# Side-chain chemistry of a minibinder against an SbsA Ig-like domain

The site on this bacterial SbsA Ig-like domain-containing protein posed a problem of mixed chemistry. Valines and small side chains on its strands lay among arginines, aspartates and aromatic rings, so a binder had to cover nonpolar surface while accommodating charges of both signs. Every structure and binding effect described here was computed, and none was measured.

Target sequence: MPQREVGRAVRASSCAADDPVRVLYLDPMDGATGVFRDALVVASLSHALDAASVTAEAFAVEDEEGTVPGRTVLSPDGRCVVWRAERLLAPGTAHRVTVAGLRDVRGRTVAPHRSRFVPCDLTYRDVFD

Starting 79-residue minibinder: SRIEEFKEELEEAETDEEREKLAEEALEDLDEELKKDLTEKEKLMLIAQFYNFFFLLIDKMGSGEYYYNPPKIIIHKYL

This is the structural model for those sequences.
Amino acid sequence: MPQREVGRAVRASSCAADDPVRVLYLDPMDGATGVFRDALVVASLSHALDAASVTAEAFAVEDEEGTVPGRTVLSPDGRCVVWRAERLLAPGTAHRVTVAGLRDVRGRTVAPHRSRFVPCDLTYRDVFD
Amino acid sequence: SRIEEFKEELEEAETDEEREKLAEEALEDLDEELKKDLTEKEKLMLIAQFYNFFFLLIDKMGSGEYYYNPPKIIIHKYL
């Protein structure tokens, strides 16, 4: 193991393996407005996830019409989930992110996490293309 | 991949100036990698790796200043 990863090991010790598995960051943040309609939803996890647990049911985005179709991808280290909608997000209406049923590599369930955001009328493409 | 090297360098950085320089280098690498002829899945995998790095960066800097917008601008140029 490289010497640099010793620092990570110390950090991992201070965030002990027995600590609850939880979402550390969620982008968009809870309460965010002005989110672009083509934004990704991205979660950072405290522990490496079991890839088999990363399902549409475990990482869901809903709007006023129900579940927004999307797909998820897990980073190689298992600690970041990226969700991309299959369509542009509906502007001006609440979207709810629910993370429930993800499991870490030890089989522990991630504590449920919910947040809300509201897309604006624009996409990144509209502004930066 | 270069992103694992960035994570190692981030662990060693002692100042926010060093961390910002790493962020700029990671942005250049992200742009260079996303230009390649990648499938959507490959793009999202690369994006997930870079988000992992940027979350670590934000955690270490502890400032209210966010510079995740530049990664998103680059990302959405290629999605």

The binder faced the target mainly with its third and fourth helices. In each round, a script introduced mutations into the template, meaning the best design so far, and the variant was compared with that template.

## The strand face and its rim

Round 1 combined F55Y, D59F, K72W and L79W, and computed binding fell sharply. The variant had no reliable pose. In the template, binder Phe55 had rested on target Tyr25, Val42, Ser44 and Cys80, and binder Leu79 on target Leu40 and Arg84. Binder Asp59 and Lys72 had formed salt bridges with target Arg11 and Asp27, respectively. Aromatic replacements could not supply those charges, although no single mutation could be blamed.

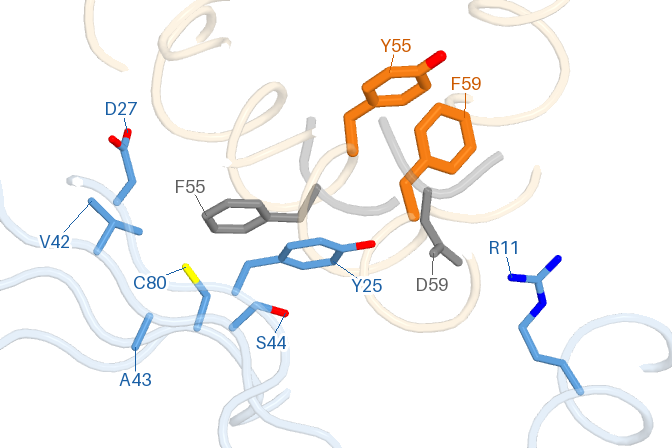
F55Y and D59F on the template pose near target Arg11, Tyr25, Val42 and Cys80, with old side chains gray, new ones orange and target residues blue. Here and below, any dashes link polar atoms that lie close in one sampled model; the discussion ignores those that don't recur across predictions.

In round 2, E12K, L44E, Y51H and Y68L together scored far below the template. Binder Leu44 had lain against target Arg71, Val73 and Arg84, and binder Tyr51 against target Val42. The other two positions had made little or no contact. No dependable pose emerged, perhaps because polar replacements covered the valines poorly.

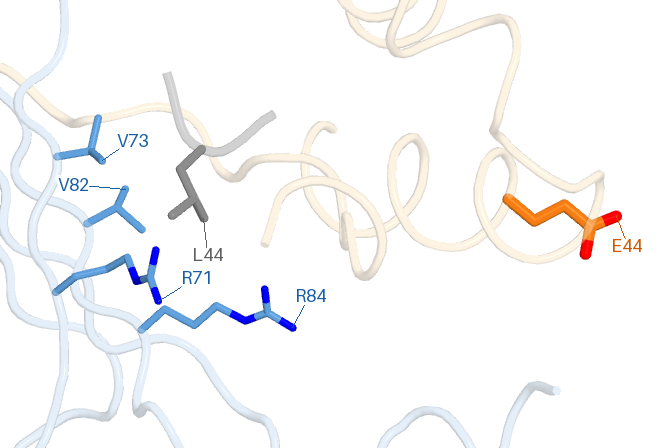
L44E on the template pose beside target Arg71, Val73, Val82 and Arg84.

Round 3 made the single mutation Y67F, which was expected to help. Binder Tyr67 had lacked a steady partner, whereas Phe67 packed against target Asp27. Losing the hydroxyl may have let the ring settle closer without burying a polar group. This variant became the template.

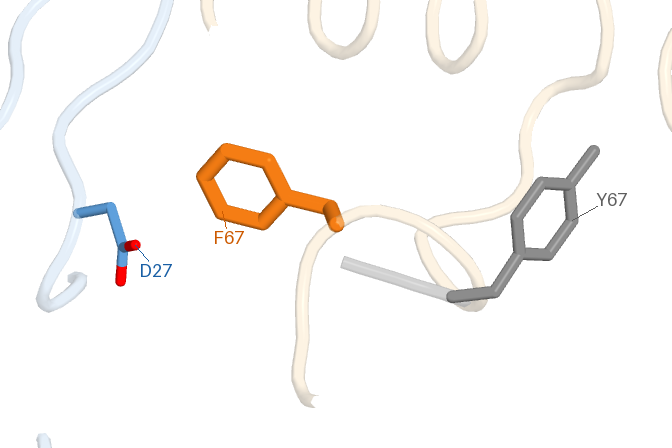
Y67F beside target Asp27, with the old binder laid onto the new pose.

## The middle of the third helix

A48S, Y51N, L56F and I58E, tested in round 4, were far inferior by the score. The binder shifted. Its Ser48 hydrogen-bonded to target Asp77, where Ala48 had packed on target Ser75, and its previously uninvolved position 56 reached target Arg11 through Phe56. However, binder Asn51 kept neither the tyrosine's packing on target Val42 nor its hydrogen bond to target Asp27, and binder Glu58 lost the isoleucine's contact with target Tyr25. The new contacts apparently did not compensate for the lost cover on the strands.

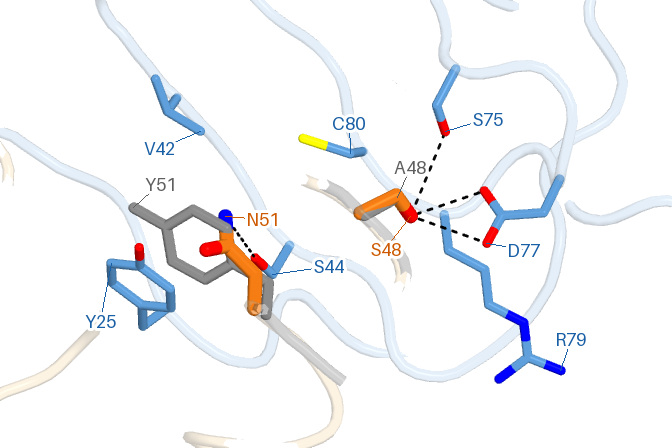
Y51N and A48S near target Val42, Ser75 and Asp77, with the old binder laid onto the new pose.

With M45Y alone in round 5, computed binding went down steeply. Binder Met45 had fitted against target Val73, Ser75 and Pro76, but the tyrosine variant could not be placed with confidence. A broad, rigid ring probably did not fit where a flexible chain had.

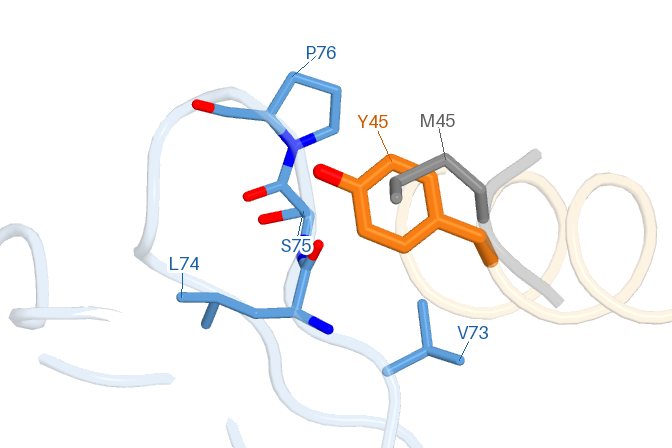
M45Y on the template pose against target Val73, Ser75 and Pro76.

Round 6 introduced N52Q, F55T, D59I and F67E, a set expected to hurt severely. No reliable pose remained. Binder Asn52 had hydrogen-bonded to target Asp77, while binder Asp59 had only grazed the target in this template. Threonine removed the binder's large ring from the strand face, and Glu67 put a binder acid where a ring had met target Asp27. Either could have contributed.

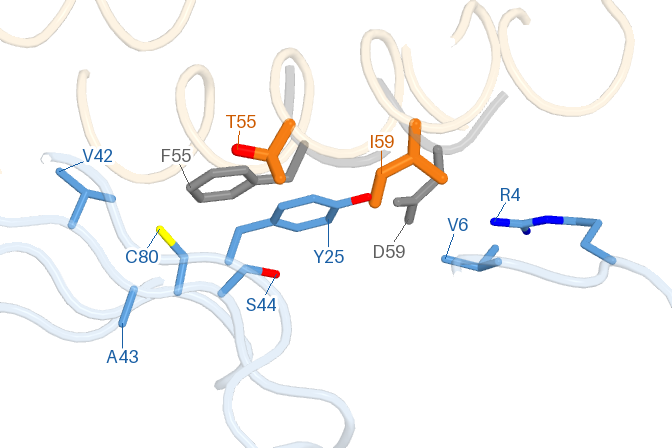
D59I and F55T on the template pose near target Arg4, Tyr25, Val42 and Cys80.

M45E, the only mutation of round 7, scored about level with the template and was not kept. Binder Glu45 still packed on target Val73 but gave up the methionine's contacts with target Ser75 and Pro76. Set beside the tyrosine result, this suggested that a slender shape mattered more here than hydrophobicity.

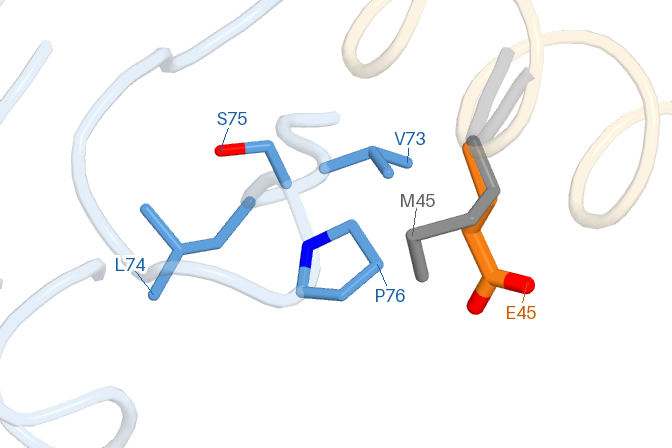
M45E beside target Val73, Ser75 and Pro76.

## The arginine edge and neighboring contacts

In round 8, E40R, Q49M, F67Y and K77Q sent computed binding far down, and no credible pose was found. Binder Glu40 had formed salt bridges with target Arg71 and Arg84, so an arginine there would plausibly have been repelled. The set also reversed the earlier mutation at binder position 67, replaced binder Gln49 against target Pro76, and changed binder Lys77, whose backbone had hydrogen-bonded to target Arg125.

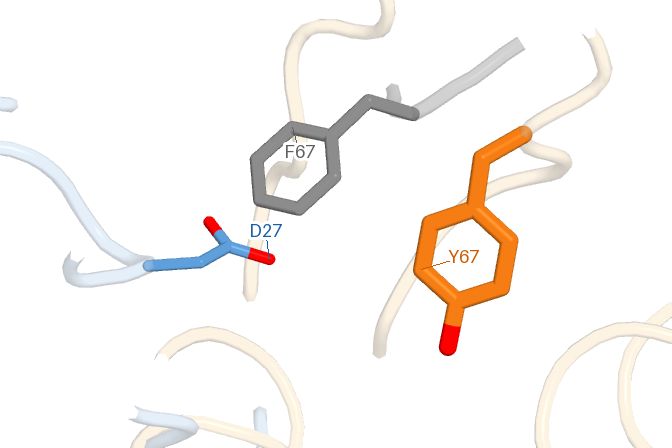
F67Y on the template pose beside target Asp27.

The round 9 variant, carrying K7R, L44E, A48L and F55D, scored far below the template. Its pose was uncertain. Arginine preserved the charge with which binder Lys7 had paired with target Asp77, making it a less obvious suspect. The other mutations put acids in place of the binder's nonpolar Leu44 and Phe55, and enlarged its Ala48 against target Ser75. Burying unpaired charge and crowding the helix were both possible costs.

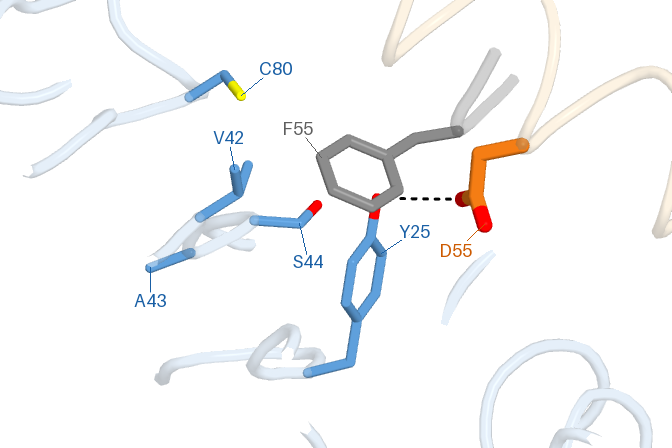
F55D near target Tyr25, Val42, Ser44 and Cys80.

Round 10 tested K41E and left computed binding essentially unchanged. Binder Lys41 had made no steady contact, whereas Glu41 formed a salt bridge with target Arg71. A backbone hydrogen bond also appeared between binder Asp59 and target Arg11. Competition from water may have limited the value of these additions, and the template stayed as it was.

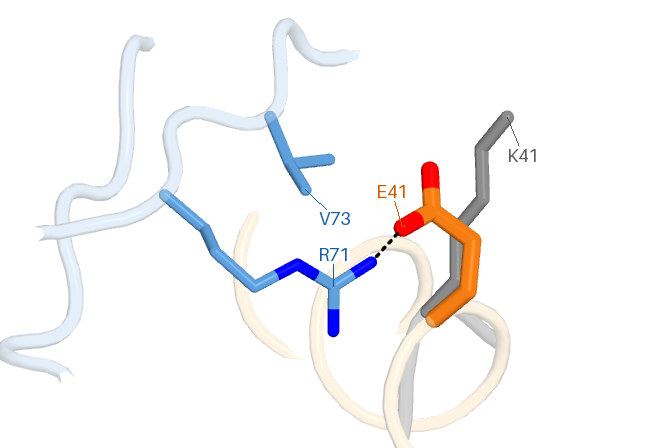
K41E beside target Arg71 and Val73.

Round 11 brought together E40Q, F55D, K60W and L79D, which proved much inferior by the score. The variant lacked a trustworthy pose. Binder Lys60 had had no steady partner, but the other mutations neutralized the acid facing the target's arginines, charged the position over target Val42, and removed the leucine lying on target Leu40. Their effects could not be separated.

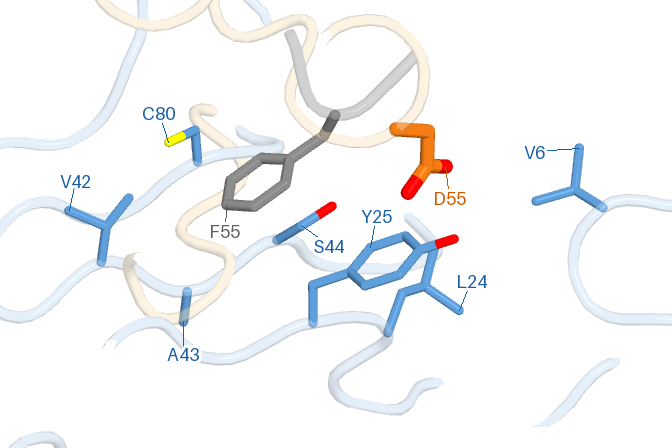
F55D on the template pose near target Val6, Tyr25, Val42 and Cys80.

E40K, I47Q, K60R and Y78M were expected to hurt greatly in round 12. No pose could be assigned confidently. Binder Ile47 had only brushed target Leu40 and Val82, binder Tyr78 had brushed target Arg125, and binder Lys60 had been free. Reversing the charge opposite target Arg71 and Arg84 was therefore the likeliest cause, although it was not tested alone.

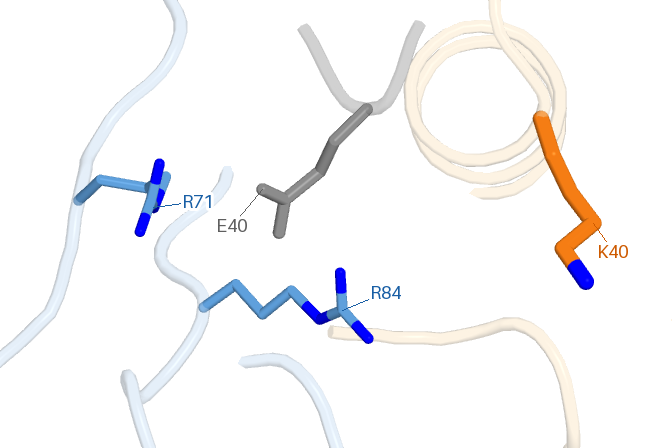
E40K on the template pose facing target Arg71 and Arg84.

## The fourth helix

Computed binding dropped heavily in round 13, with E40I, L44W, K72E and H76M. The variant had no dependable pose. Both binder Glu40 and Lys72 lost the charges behind their salt bridges, and the latter now matched target Asp27 in sign. Tryptophan added bulk where binder Leu44 had met target Val73, and methionine replaced the binder His76 ring that had lain on target Asp38, Ala39 and Tyr124.

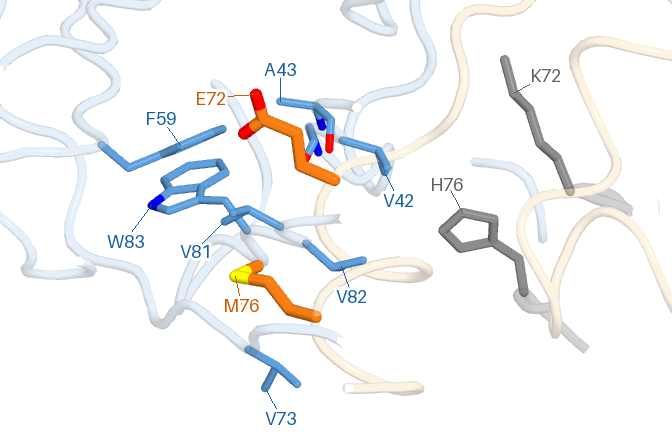
H76M and K72E on the template pose, with target residues including Val42, Phe59, Val73 and Trp83 drawn.

Round 14 tested K72W by itself, and it scored far below the template. Binder Lys72 had paired its amine with target Asp27 and packed against target Tyr124. Tryptophan yielded no reliable pose, suggesting that a bulky neutral ring could not replace a slim chain with a charged tip. This mutation might have been enough to explain round 1.

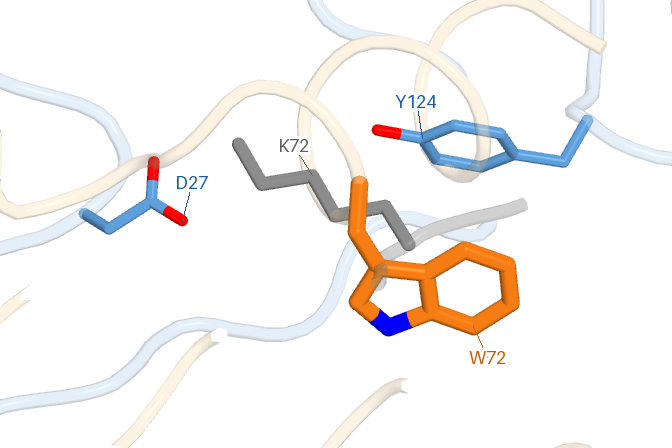
K72W on the template pose beside target Asp27 and Tyr124.

The round 15 set of E40Q, Y51I, I73W and H76W was markedly inferior by the score. Again the pose was unresolved. Binder Ile73 had packed on target Phe128 and binder His76 on target Tyr124, and tryptophans at both positions may have crowded that region. The binder also lost the Glu40 charge and the Tyr51 hydroxyl that had bonded to target Asp27.

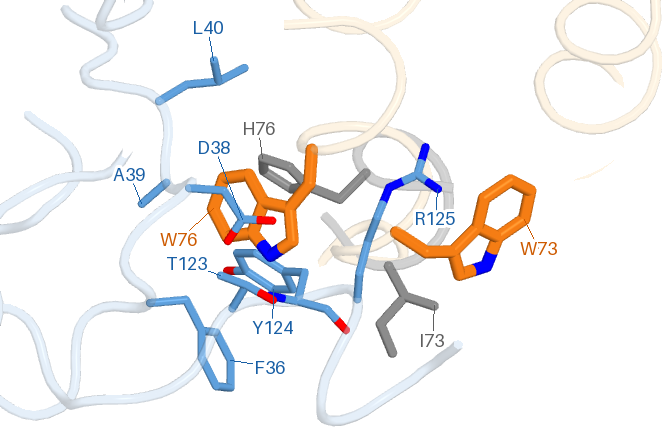
H76W and I73W on the template pose near target Asp38, Leu40, Tyr124 and Arg125.

## The Asp77 loop and the target's amino terminus

Round 16 combined K41E, M45E, N52Q and P71M, and computed binding went up. Binder Asn52 had hydrogen-bonded to target Asp77. The longer Gln52 bonded to that residue's backbone and packed on both it and target Ser75. Binder Glu45 only skimmed target Val73, and binder positions 41 and 71 had no steady contacts before or after.

The pose shifted, bringing binder Tyr51 onto target Cys80 and binder Phe55 and Ile58 onto target Val10. The salt bridges from binder Lys7 to target Asp77 and from binder Glu40 to target Arg71 were lost. K41E and M45E had each been neutral alone, which pointed toward N52Q, P71M or the combination, without singling out a cause. All four mutations entered the template.

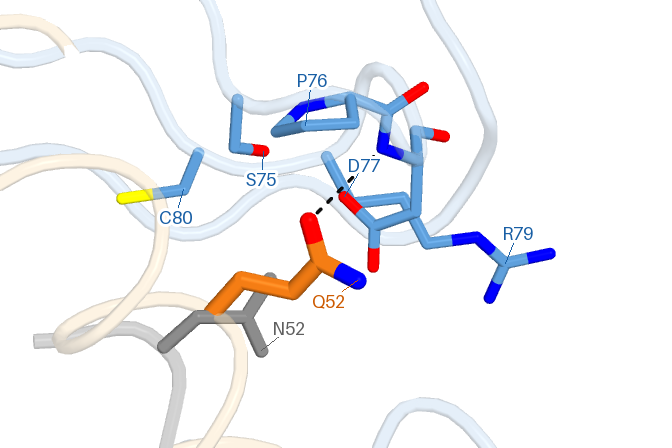
N52Q beside target Ser75, Pro76, Asp77 and Cys80.

In round 17, E45K, D59Y, E65R and L79E scored far below this template. Binder Asp59 had hydrogen-bonded to target Ser13 and the backbone of target Ala12 and Ser13, whereas Tyr59 merely packed on target Gly7. Binder position 65 traded packing on target Gln3, Arg4 and Gly7 for a hydrogen bond to the backbone of target Met1. Binder Lys45 packed on target Val73, and binder Glu79 paired with target Arg84 but no longer covered target Leu40. The pose moved, and binder Gln52 lost its bond to the target backbone. These losses presumably outweighed the new salt bridge.

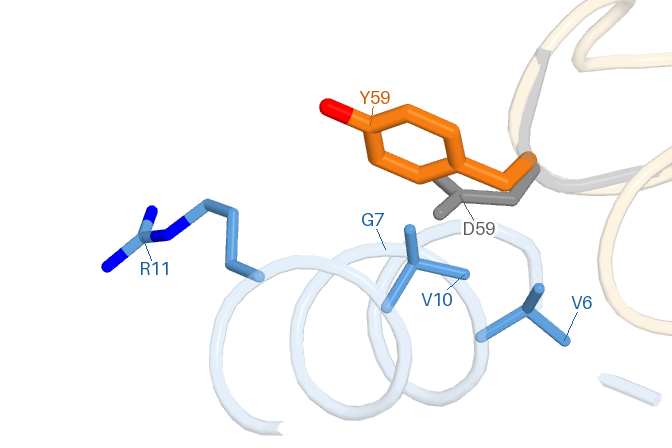
D59Y near target Val6, Gly7, Val10 and Arg11, with the old binder laid onto the new pose.

N69E, in round 18, was expected neither to help nor to hurt and was not adopted. Binder Asn69 had packed on target Gln3 and made a backbone hydrogen bond to it, while Glu69 only grazed target Tyr124. The lost contact seemed to contribute little.

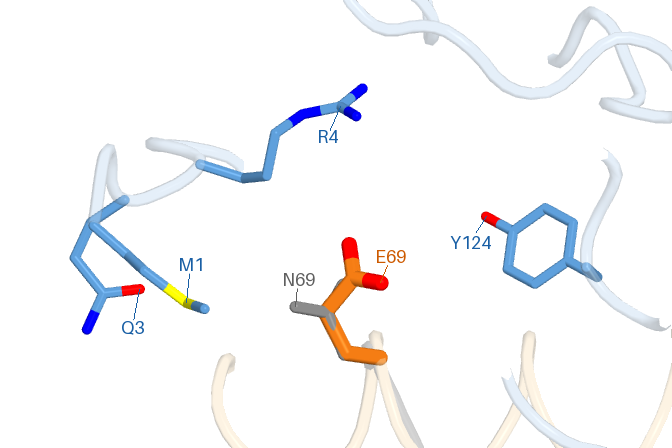
N69E near target Met1, Gln3, Arg4 and Tyr124.

Round 19 reversed a charge with K7E, and computed binding held steady, leaving the template unchanged. Binder Lys7 had by then retained only a glancing contact with target Pro76, and Glu7 had no steady partner. Elsewhere, binder Gln52 gained a hydrogen bond to target Ser75. With its salt bridge already gone, the lysine appeared dispensable.

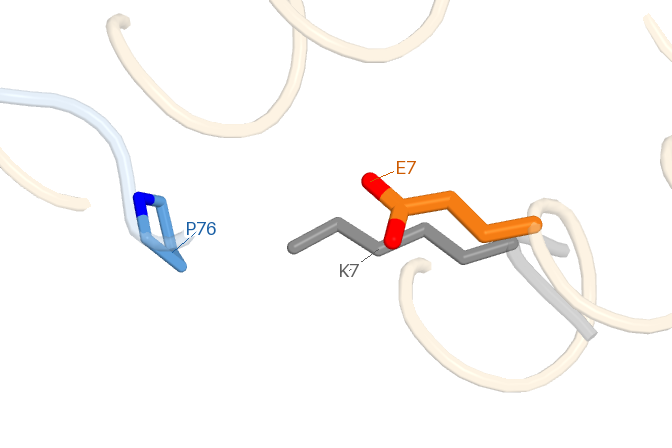
K7E near target Pro76.

## The interface as a whole

The best design was the round 16 variant, carrying K41E, M45E, N52Q, Y67F and P71M. It scored far above the starting design, and its interface was predicted with confidence.

Final sequence: SRIEEFKEELEEAETDEEREKLAEEALEDLDEELKKDLTEEEKLELIAQFYQFFFLLIDKMGSGEYFYNPMKIIIHKYL

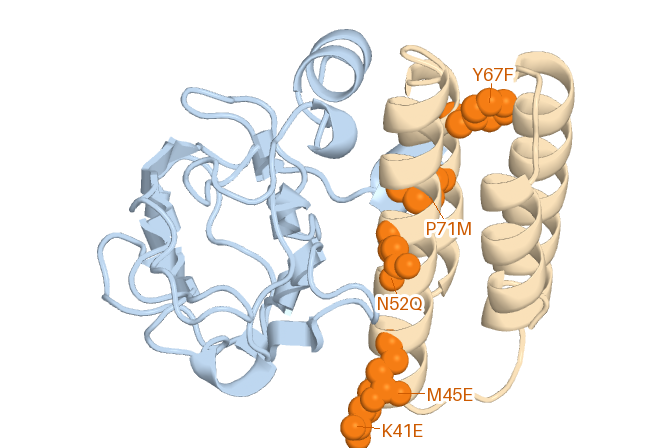
The final complex, with the target pale blue, the binder pale orange and side chains that differ from the start shown as orange spheres.

The predictions favored a nonpolar center on the binder's third helix: Phe55 and Tyr51 over target Val42 and Cys80, Ile58 on target Val10, Leu44 on target Val73, and a small Ala48 against target Ser75. Toward the binder's far end, Tyr68 met target Tyr25 and Asp27, Ile73 met target Phe128, and His76 and Leu79 covered target Leu40. Binder Phe67 had scored above tyrosine, although it kept no steady contact in the final pose.

Around that center, the predictions favored matched polar groups on the binder: Lys72 for target Asp27, Glu40 for target Arg84, Gln52 for the backbone of target Asp77, and Asp59 for target Ala12 and Ser13. Apart from Lys72, these preferences rested on contacts and on mutations made in groups.

The clearest things to avoid were bulky aromatics at binder positions 45 and 72, each strongly disfavored alone. Sets that removed the acid at binder position 40 or put acids in the nonpolar center also scored poorly, while an extra salt bridge at the rim brought no predicted gain.